Side-chain swaps in an antibody Fv against a SpoVG family protein

The target is a SpoVG family protein from Chakrabartyella piscis, whose residues carry no prefix: MKIDVKIGDIRENANPKAYATAVLDNCFVVSGIRILNGKHGDFVAMPSYKNSKGEYTDYCHPITKEFKKEFNSAILEAFEQKQLQSLEHEEAPNWSQQQTM

The starting Fv, numbered sequentially along its heavy (H:) and light (L:) chains: VH: EVKLVESGGDLVKPGGSLKLSCAASGFTFSKFDMSWVRQTPDKRLEWVATINDYESGSYYPDSVKGRFTISRDNAKNTLYLQMSSLKSEDTAMYYCARPHQKFTDVFAYWGQGTTVTVSS VL: DIELTQSPSSLTVTAGEKVTMSCKSSQSLVYPDYDEVFLTWYQQKPGQPPKLLIYWADERLSGVPDRFTGSGSGRDFTLTISSVQAEDLAVYYCQNYFYDVYTFGAGTKLELK

In silico complex, binder last:
Amino acid sequence: MKIDVKIGDIRENANPKAYATAVLDNCFVVSGIRILNGKHGDFVAMPSYKNSKGEYTDYCHPITKEFKKEFNSAILEAFEQKQLQSLEHEEAPNWSQQQTM
Amino acid sequence: EVKLVESGGDLVKPGGSLKLSCAASGFTFSKFDMSWVRQTPDKRLEWVATINDYESGSYYPDSVKGRFTISRDNAKNTLYLQMSSLKSEDTAMYYCARPHQKFTDVFAYWGQGTTVTVSS
Amino acid sequence: DIELTQSPSSLTVTAGEKVTMSCKSSQSLVYPDYDEVFLTWYQQKPGQPPKLLIYWADERLSGVPDRFTGSGSGRDFTLTISSVQAEDLAVYYCQNYFYDVYTFGAGTKLELK
């Protein structure tokens, strides 16, 4: 299955760290995916609603262990790539100038 | 050192309006989400509002949604809370709060608070 | 809505005793399939703002004495003070972050005999 991921703006000091959208086989969109940082690292939470009992329930989710791993990995890999791109653009242009002062 | 100083608390009548301010220093203000948390006279804590570091997103509990507006001025290192349609239930000490640098689901730094009293 | 119920509402103990206090959620606070939970404990002394003690249910903030231990998952969380000291007299609050919402418990007041 083809999974195309778009990562929203990265929020360095917040949870969720970003929102994501996944397009499955160019024919189905999952939006409102959350990327959170927890005790065991970054993880993916599916879009959810509060049911009549006040409990959060996923709107949708992968139903096989294999696809769940594939889906989550695609989201987290895209997130990591966007983080690396953001860091490269935020680096100081010339750190050696501090040494000459 | 991180420093947060709230101001603007006052005595107001029900239905009135008030704007709170929080002056921030000792950190890069524009890189942090900021929050207001209040403590009512019975010592209960209640989250009131959060604004993200870009001013584009704000979050509220249902108890204040539509009545309170959180805002920030990153050039002045200042957080604001515009309160309107005030009720007696809004009587509280209002704290400005910032997350931890790494654990952003917590309120790691708090000001000393400013008191809002809503009374006839 | 998530509700956090703390019990007991107050405790009176002798210095050196072990204290355990409870924070119970109206629903599970664990993100499914990730065993991740955002449950926080704060200490508040009179005239001061709350002070962060424990994050992620069981992680002590740097500098917090090791007599403070957080535990639990799902709906049931505890804060334990293994040997209470005079400076531990405070109100203790639990707080949760779940799907963009912060919720506080009502607090447990700790007093010394």

All structures and changes in binding described here are computed predictions, not measurements.

1. The first candidate has glutamate in place of H:Asp105, in CDR-H3. The result is a predicted gain over the starting design, and it becomes the reference, the design on which further swaps are made and judged. The aspartate only grazes Asn15, in a target loop, whereas the glutamate hydrogen bonds to it. The charge is unchanged, so the extra methylene probably gives the carboxylate the reach it needs.

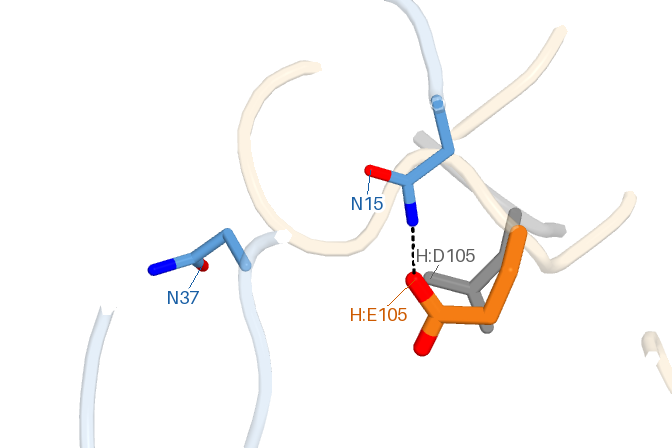
Glutamate (orange) in place of H:Asp105 (gray), with target residues Asn15 and Asn37 in blue. Throughout, dashed lines are the polar contacts of just the one model drawn; the text counts only contacts that most of the models share.

2. Next come glycine in place of H:Tyr54, threonine in place of H:Ser58, asparagine in place of L:Tyr34 and isoleucine in place of L:Val101. Predicted affinity is higher, and all four are kept. In CDR-L1, the asparagine retains the tyrosine's contact with Phe43 and its hydrogen bond to the Val44 backbone, but gives up the packing against Val44 and the bond to Asn72. The two CDR-H2 positions have no lasting contact before or after, and L:101 still only brushes Tyr56. These contacts do not explain the gain.

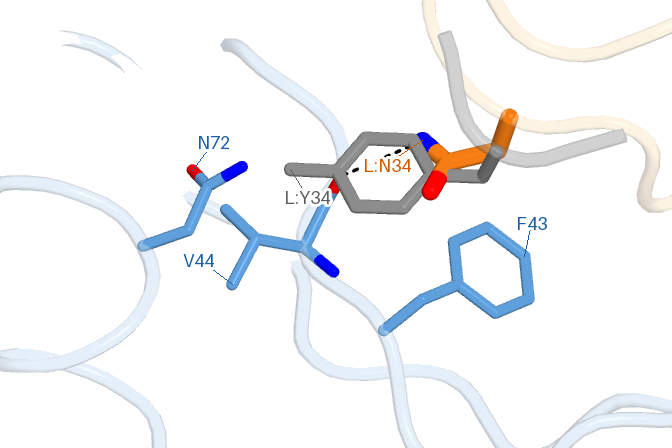
Asparagine in place of L:Tyr34, beside target Phe43, Val44 and Asn72.

3. This candidate combines alanine in place of H:Pro99, phenylalanine in place of L:Tyr31 and tryptophan in place of L:Phe38. The predicted loss is large, and the reference stands. In the reference, the two CDR-L1 rings cover the patch around Phe43: L:Tyr31 also meets Leu36 and Ala45, and L:Phe38 meets Asn37 and Gly38. The proline hardly reaches Asn13. The candidate cannot be placed reliably on the target, so its contacts are unknown. Crowding by the indole, the missing hydroxyl or a looser CDR-H3 could each contribute.

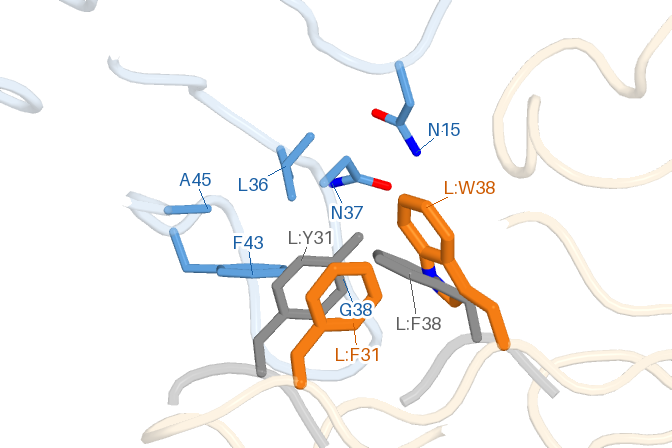
Tryptophan in place of L:Phe38 and phenylalanine in place of L:Tyr31, with target Leu36, Asn37, Gly38, Phe43 and Ala45.

4. With valine in place of L:Ala57, in CDR-L2, predicted affinity is essentially unchanged, and the swap is set aside. Neither side chain engages the target steadily. L:Glu36 stops packing against Lys39, apparently at little net cost.

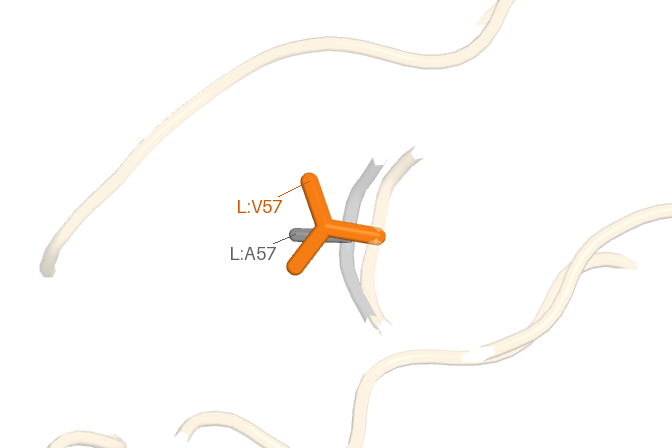
Valine in place of L:Ala57, with no target residue near enough to draw.

5. Glutamate in place of H:Gln101, in CDR-H3, comes out level in the prediction, so the reference is retained. The glutamine skims Glu12 and Asn13, and the glutamate skims only Asn13. The new charge finds no partner, which may be why it matters so little.

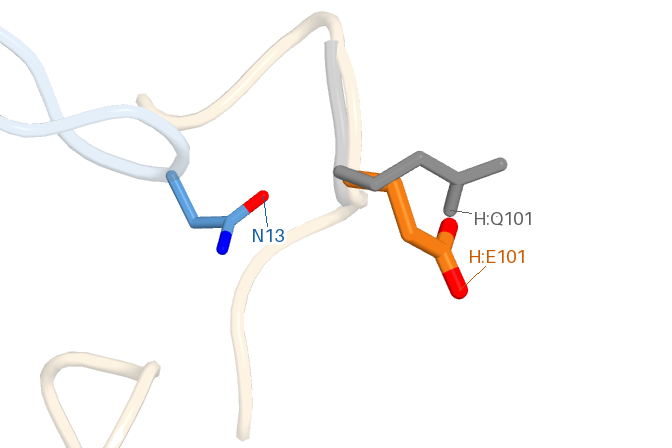
Glutamate in place of H:Gln101, near target Asn13.

6. Here the swaps are glycine in place of H:Asp33, arginine in place of L:Tyr97 and glycine in place of L:Tyr99. The candidate is expected to be a much weaker binder and is dropped. In the reference, H:Asp33 of CDR-H1 forms a salt bridge with Arg11, while in CDR-L3 L:Tyr97 bonds to the Asn15 backbone and L:Tyr99 lies against Ser48 and Tyr56. No trustworthy model of the new complex emerges. Glycine can supply neither a charge nor a ring, and arginine may be unwelcome on this rather basic surface, but the effects cannot be separated.

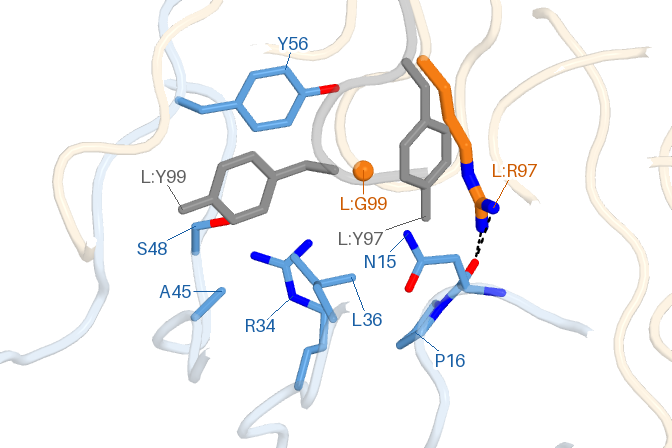
Glycine in place of L:Tyr99 and arginine in place of L:Tyr97, with target residues including Asn15, Arg34, Ser48 and Tyr56.

7. The candidate carries glycine in place of H:Glu55, serine in place of H:Val106 and alanine in place of L:Val30. It comes out ahead in the prediction and takes over as the reference. None of these positions, in CDR-H2, CDR-H3 and CDR-L1 respectively, holds a contact with the target in either form. Elsewhere, L:Tyr99 now rests against Arg34, and H:Thr104 loses its hydrogen bond to the Ala14 backbone. Smaller side chains may let the loops settle differently, though the contacts offer no clear cause.

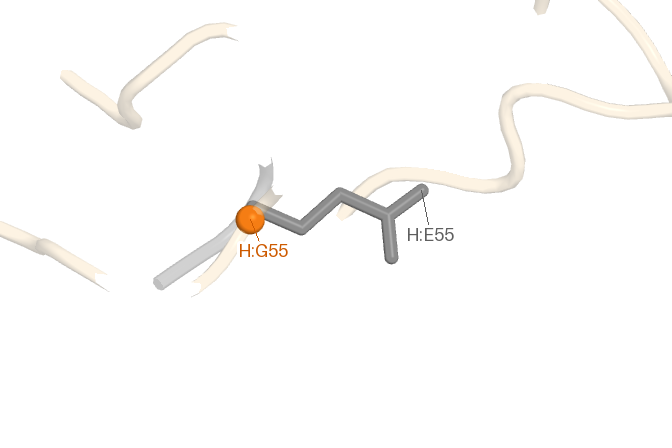
Glycine in place of H:Glu55, with no target residue within drawing range.

8. Glutamate in place of H:Gln101 returns, now with aspartate in place of H:Lys102. There is no appreciable predicted change, and neither is adopted. H:Glu101 makes a backbone hydrogen bond to Asn13, where the glutamine has only glancing contact, and H:Asp102 just reaches Asn37, where the lysine has no regular partner. A more negative CDR-H3 seems to bring no benefit in itself.

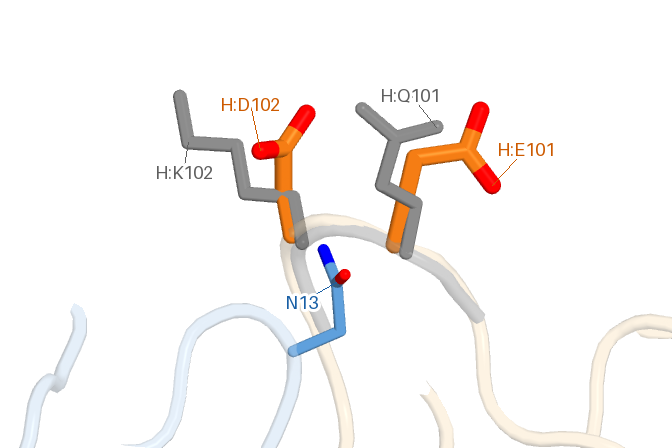
Glutamate in place of H:Gln101 and aspartate in place of H:Lys102, with target Asn13.

9. Methionine in place of H:Gln101 is paired with tryptophan in place of L:Tyr99. By the score the candidate ties with the reference, which stays. Methionine also makes the backbone bond to Asn13, so that bond needs no particular side chain. The tryptophan keeps the tyrosine's packing against Arg34, Ser48 and Tyr56 and extends to Ala45, but loses a hydrogen bond to Ser48. Added surface and lost polar contact may roughly cancel.

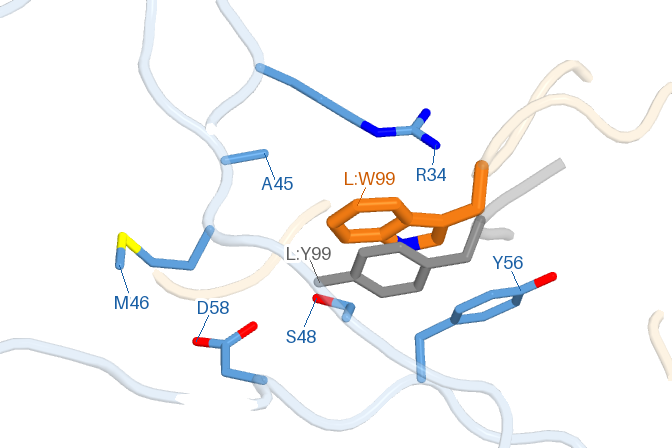
Tryptophan in place of L:Tyr99, among target residues including Arg34, Ala45, Ser48 and Tyr56.

10. Aspartate in place of H:Lys102 is now tried alone. Predicted affinity stays about the same, and the lysine remains. Neither residue has a persistent contact, consistent with a position where even reversing the charge is hardly felt by the target.

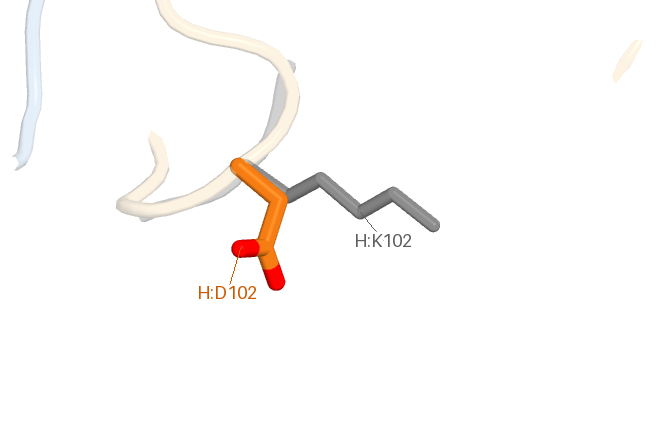
Aspartate in place of H:Lys102, with no target residue close enough to show.

11. This candidate has leucine in place of H:Phe32, aspartate in place of H:Tyr59 and glutamate in place of L:Tyr31. It is inferior by the score and is not kept. The leucine still lies against Asn13, and H:59 loses only a faint contact with Tyr19. L:Glu31 keeps Phe43 and forms a salt bridge with Arg34, but no longer covers Leu36 and Ala45. Arg34 also gains a hydrogen bond with L:Tyr99 while losing its bridge to L:Asp100, so it has largely changed partners. The bridge from H:Lys31 to Glu12 and the contact of L:Phe38 with Gly38 disappear too. Trading a ring for a charge on a hydrophobic patch is a plausible cause, though that swap is not tested alone.

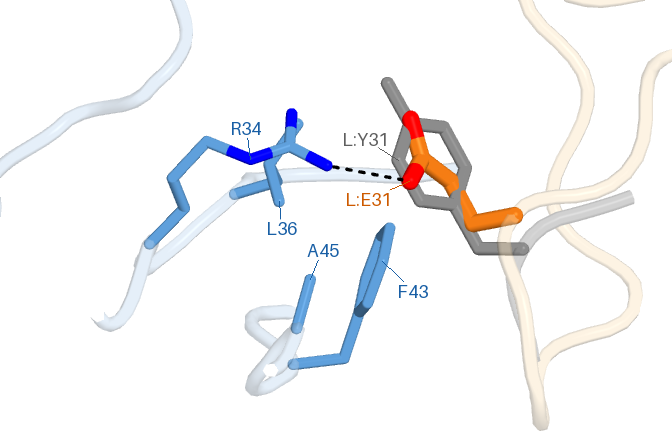
Glutamate in place of L:Tyr31, with target Arg34, Leu36, Phe43 and Ala45.

12. The light chain receives glutamate in place of L:Asp58, serine in place of L:Tyr97 and alanine in place of L:Ile101. Predicted affinity is lower, leaving the reference as it is. Either acid at L:58 pairs with Lys39, and L:101 remains at the fringe of Tyr56. Serine, however, lacks the tyrosine's hydrogen bond to the Asn15 backbone, presumably because it is too short. Meanwhile L:Gln27 moves its hydrogen bond from the backbone of Gly54 to that of Tyr56, and L:Tyr99 gains one to the target's Asp58. The lost link to Asn15 is the likeliest explanation, without excluding the other swaps.

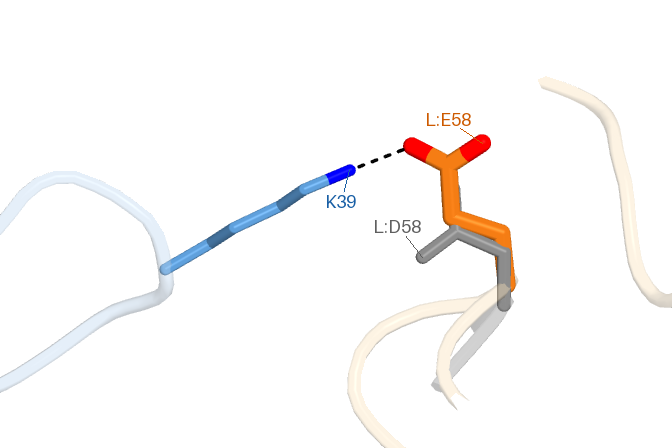
Glutamate in place of L:Asp58, beside target Lys39.

13. Tyrosine in place of L:Phe38 comes with leucine in place of L:Trp56. The candidate falls far behind in the prediction and is discarded. Both original rings lie against Gly38, and neither replacement does. The tyrosine keeps Asn37 and Phe43, adding Leu36 and a bond to the Asn37 backbone, while the leucine retains only Lys39. The Fv also shifts on the target: L:Glu36 loses its hydrogen bond to His40, and H:Asp33, H:His100 and H:Gln101 newly meet Ala14, Pro93 and Glu90 respectively. Glycine leaves the backbone open to flat rings, and disturbing that fit probably costs more than the new contacts return.

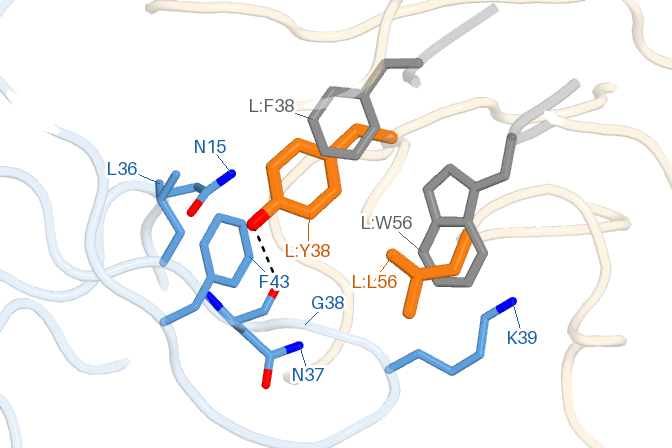
Tyrosine in place of L:Phe38 and leucine in place of L:Trp56, with target Leu36, Asn37, Gly38, Lys39 and Phe43.

14. With valine in place of L:Asn34 and valine in place of L:Ala57, the candidate is expected to be a stronger binder and becomes the reference. By this stage the asparagine's only steady contact is with Phe43, which the valine preserves, and L:57 still has none. Since L:Val57 alone is neutral in candidate 4, albeit on an earlier reference, L:Val34 is the more likely contributor. A nonpolar side chain may suit the phenyl ring better than an amide that no longer hydrogen bonds to the target.

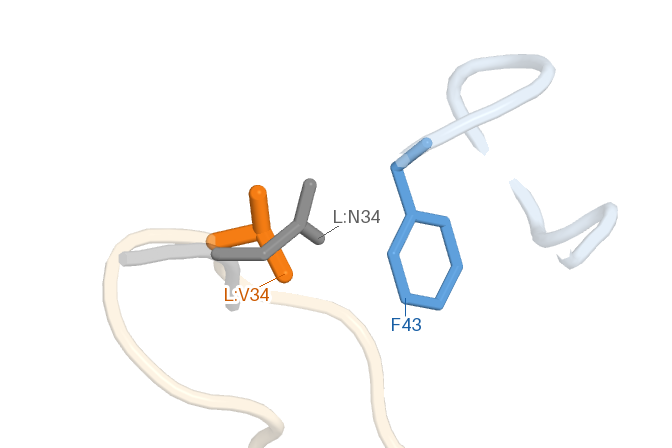
Valine in place of L:Asn34, next to target Phe43.

15. Lysine in place of H:Glu105 gives a large predicted loss, so the glutamate stays. Both pack against Asn15, but the lysine bonds to its backbone instead of its side chain, and L:Glu36 loses its packing against His40. Length alone is evidently not enough. Taken with the aspartate, this suggests that the position favors a carboxylate able to reach the Asn15 amide, and that a positive charge fits poorly here.

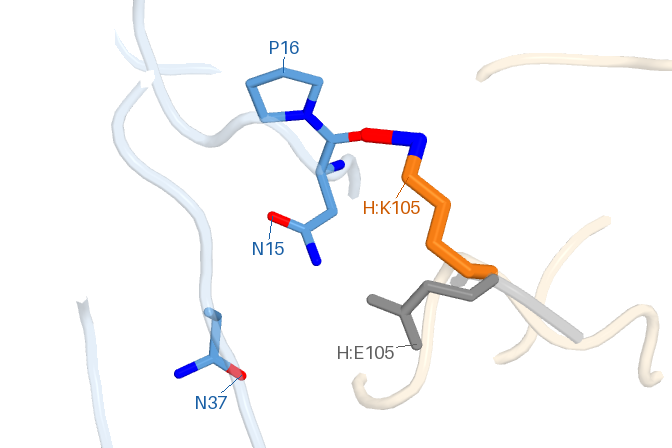
Lysine in place of H:Glu105, with target Asn15, Pro16 and Asn37.

The best design overall is candidate 14, with a predicted affinity far higher than the start's and a confidently modelled interface. It accumulates the swaps of candidates 1, 2, 7 and 14, ending with H:Gly54, H:Gly55, H:Thr58, H:Glu105, H:Ser106, L:Ala30, L:Val34, L:Val57 and L:Ile101.

Its sequence is: VH: EVKLVESGGDLVKPGGSLKLSCAASGFTFSKFDMSWVRQTPDKRLEWVATINDGGSGTYYPDSVKGRFTISRDNAKNTLYLQMSSLKSEDTAMYYCARPHQKFTESFAYWGQGTTVTVSS VL: DIELTQSPSSLTVTAGEKVTMSCKSSQSLAYPDVDEVFLTWYQQKPGQPPKLLIYWVDERLSGVPDRFTGSGSGRDFTLTISSVQAEDLAVYYCQNYFYDIYTFGAGTKLELK

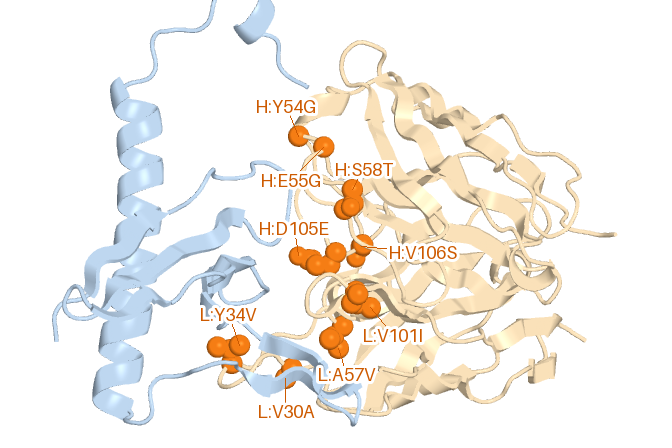
The whole final complex, with the target pale blue, the Fv pale orange and the side chains that differ from the start as orange spheres.

The predictions favor a binder that lays aromatic rings over this target's strands and the Gly38 loop. L:Tyr31 and L:Phe38 cover Leu36 and Phe43, with the small, nonpolar L:Val34 alongside. L:Trp56 lies over Gly38 and Lys39, and L:Phe98 and L:Tyr99 meet Tyr56. Tryptophan appears tolerable at L:99.

Around these rings, the favored design answers basic residues with acids: H:Asp33 for Arg11, L:Asp100 for Arg34, L:Asp58 and L:Glu59 for Lys39, L:Asp1 for Lys50 and L:Asp33 for Lys68. L:Glu36 hydrogen bonds to the loop at Lys39 and His40. Most of these are never varied, so their importance is inferred from the model. Asn15 is held at its backbone by H:Thr104 and L:Tyr97 and at its side chain by H:Glu105, whose long acidic side chain is the best-isolated preference.

The predictions argue against lysine at H:105, and against combinations that alter the rings at L:31, L:38, L:56 or L:97, even when the swaps look conservative. They are largely indifferent to extra negative charge at H:101 and H:102. They favor keeping the aromatic core intact and adjusting its edges, including loop positions that make no direct contact.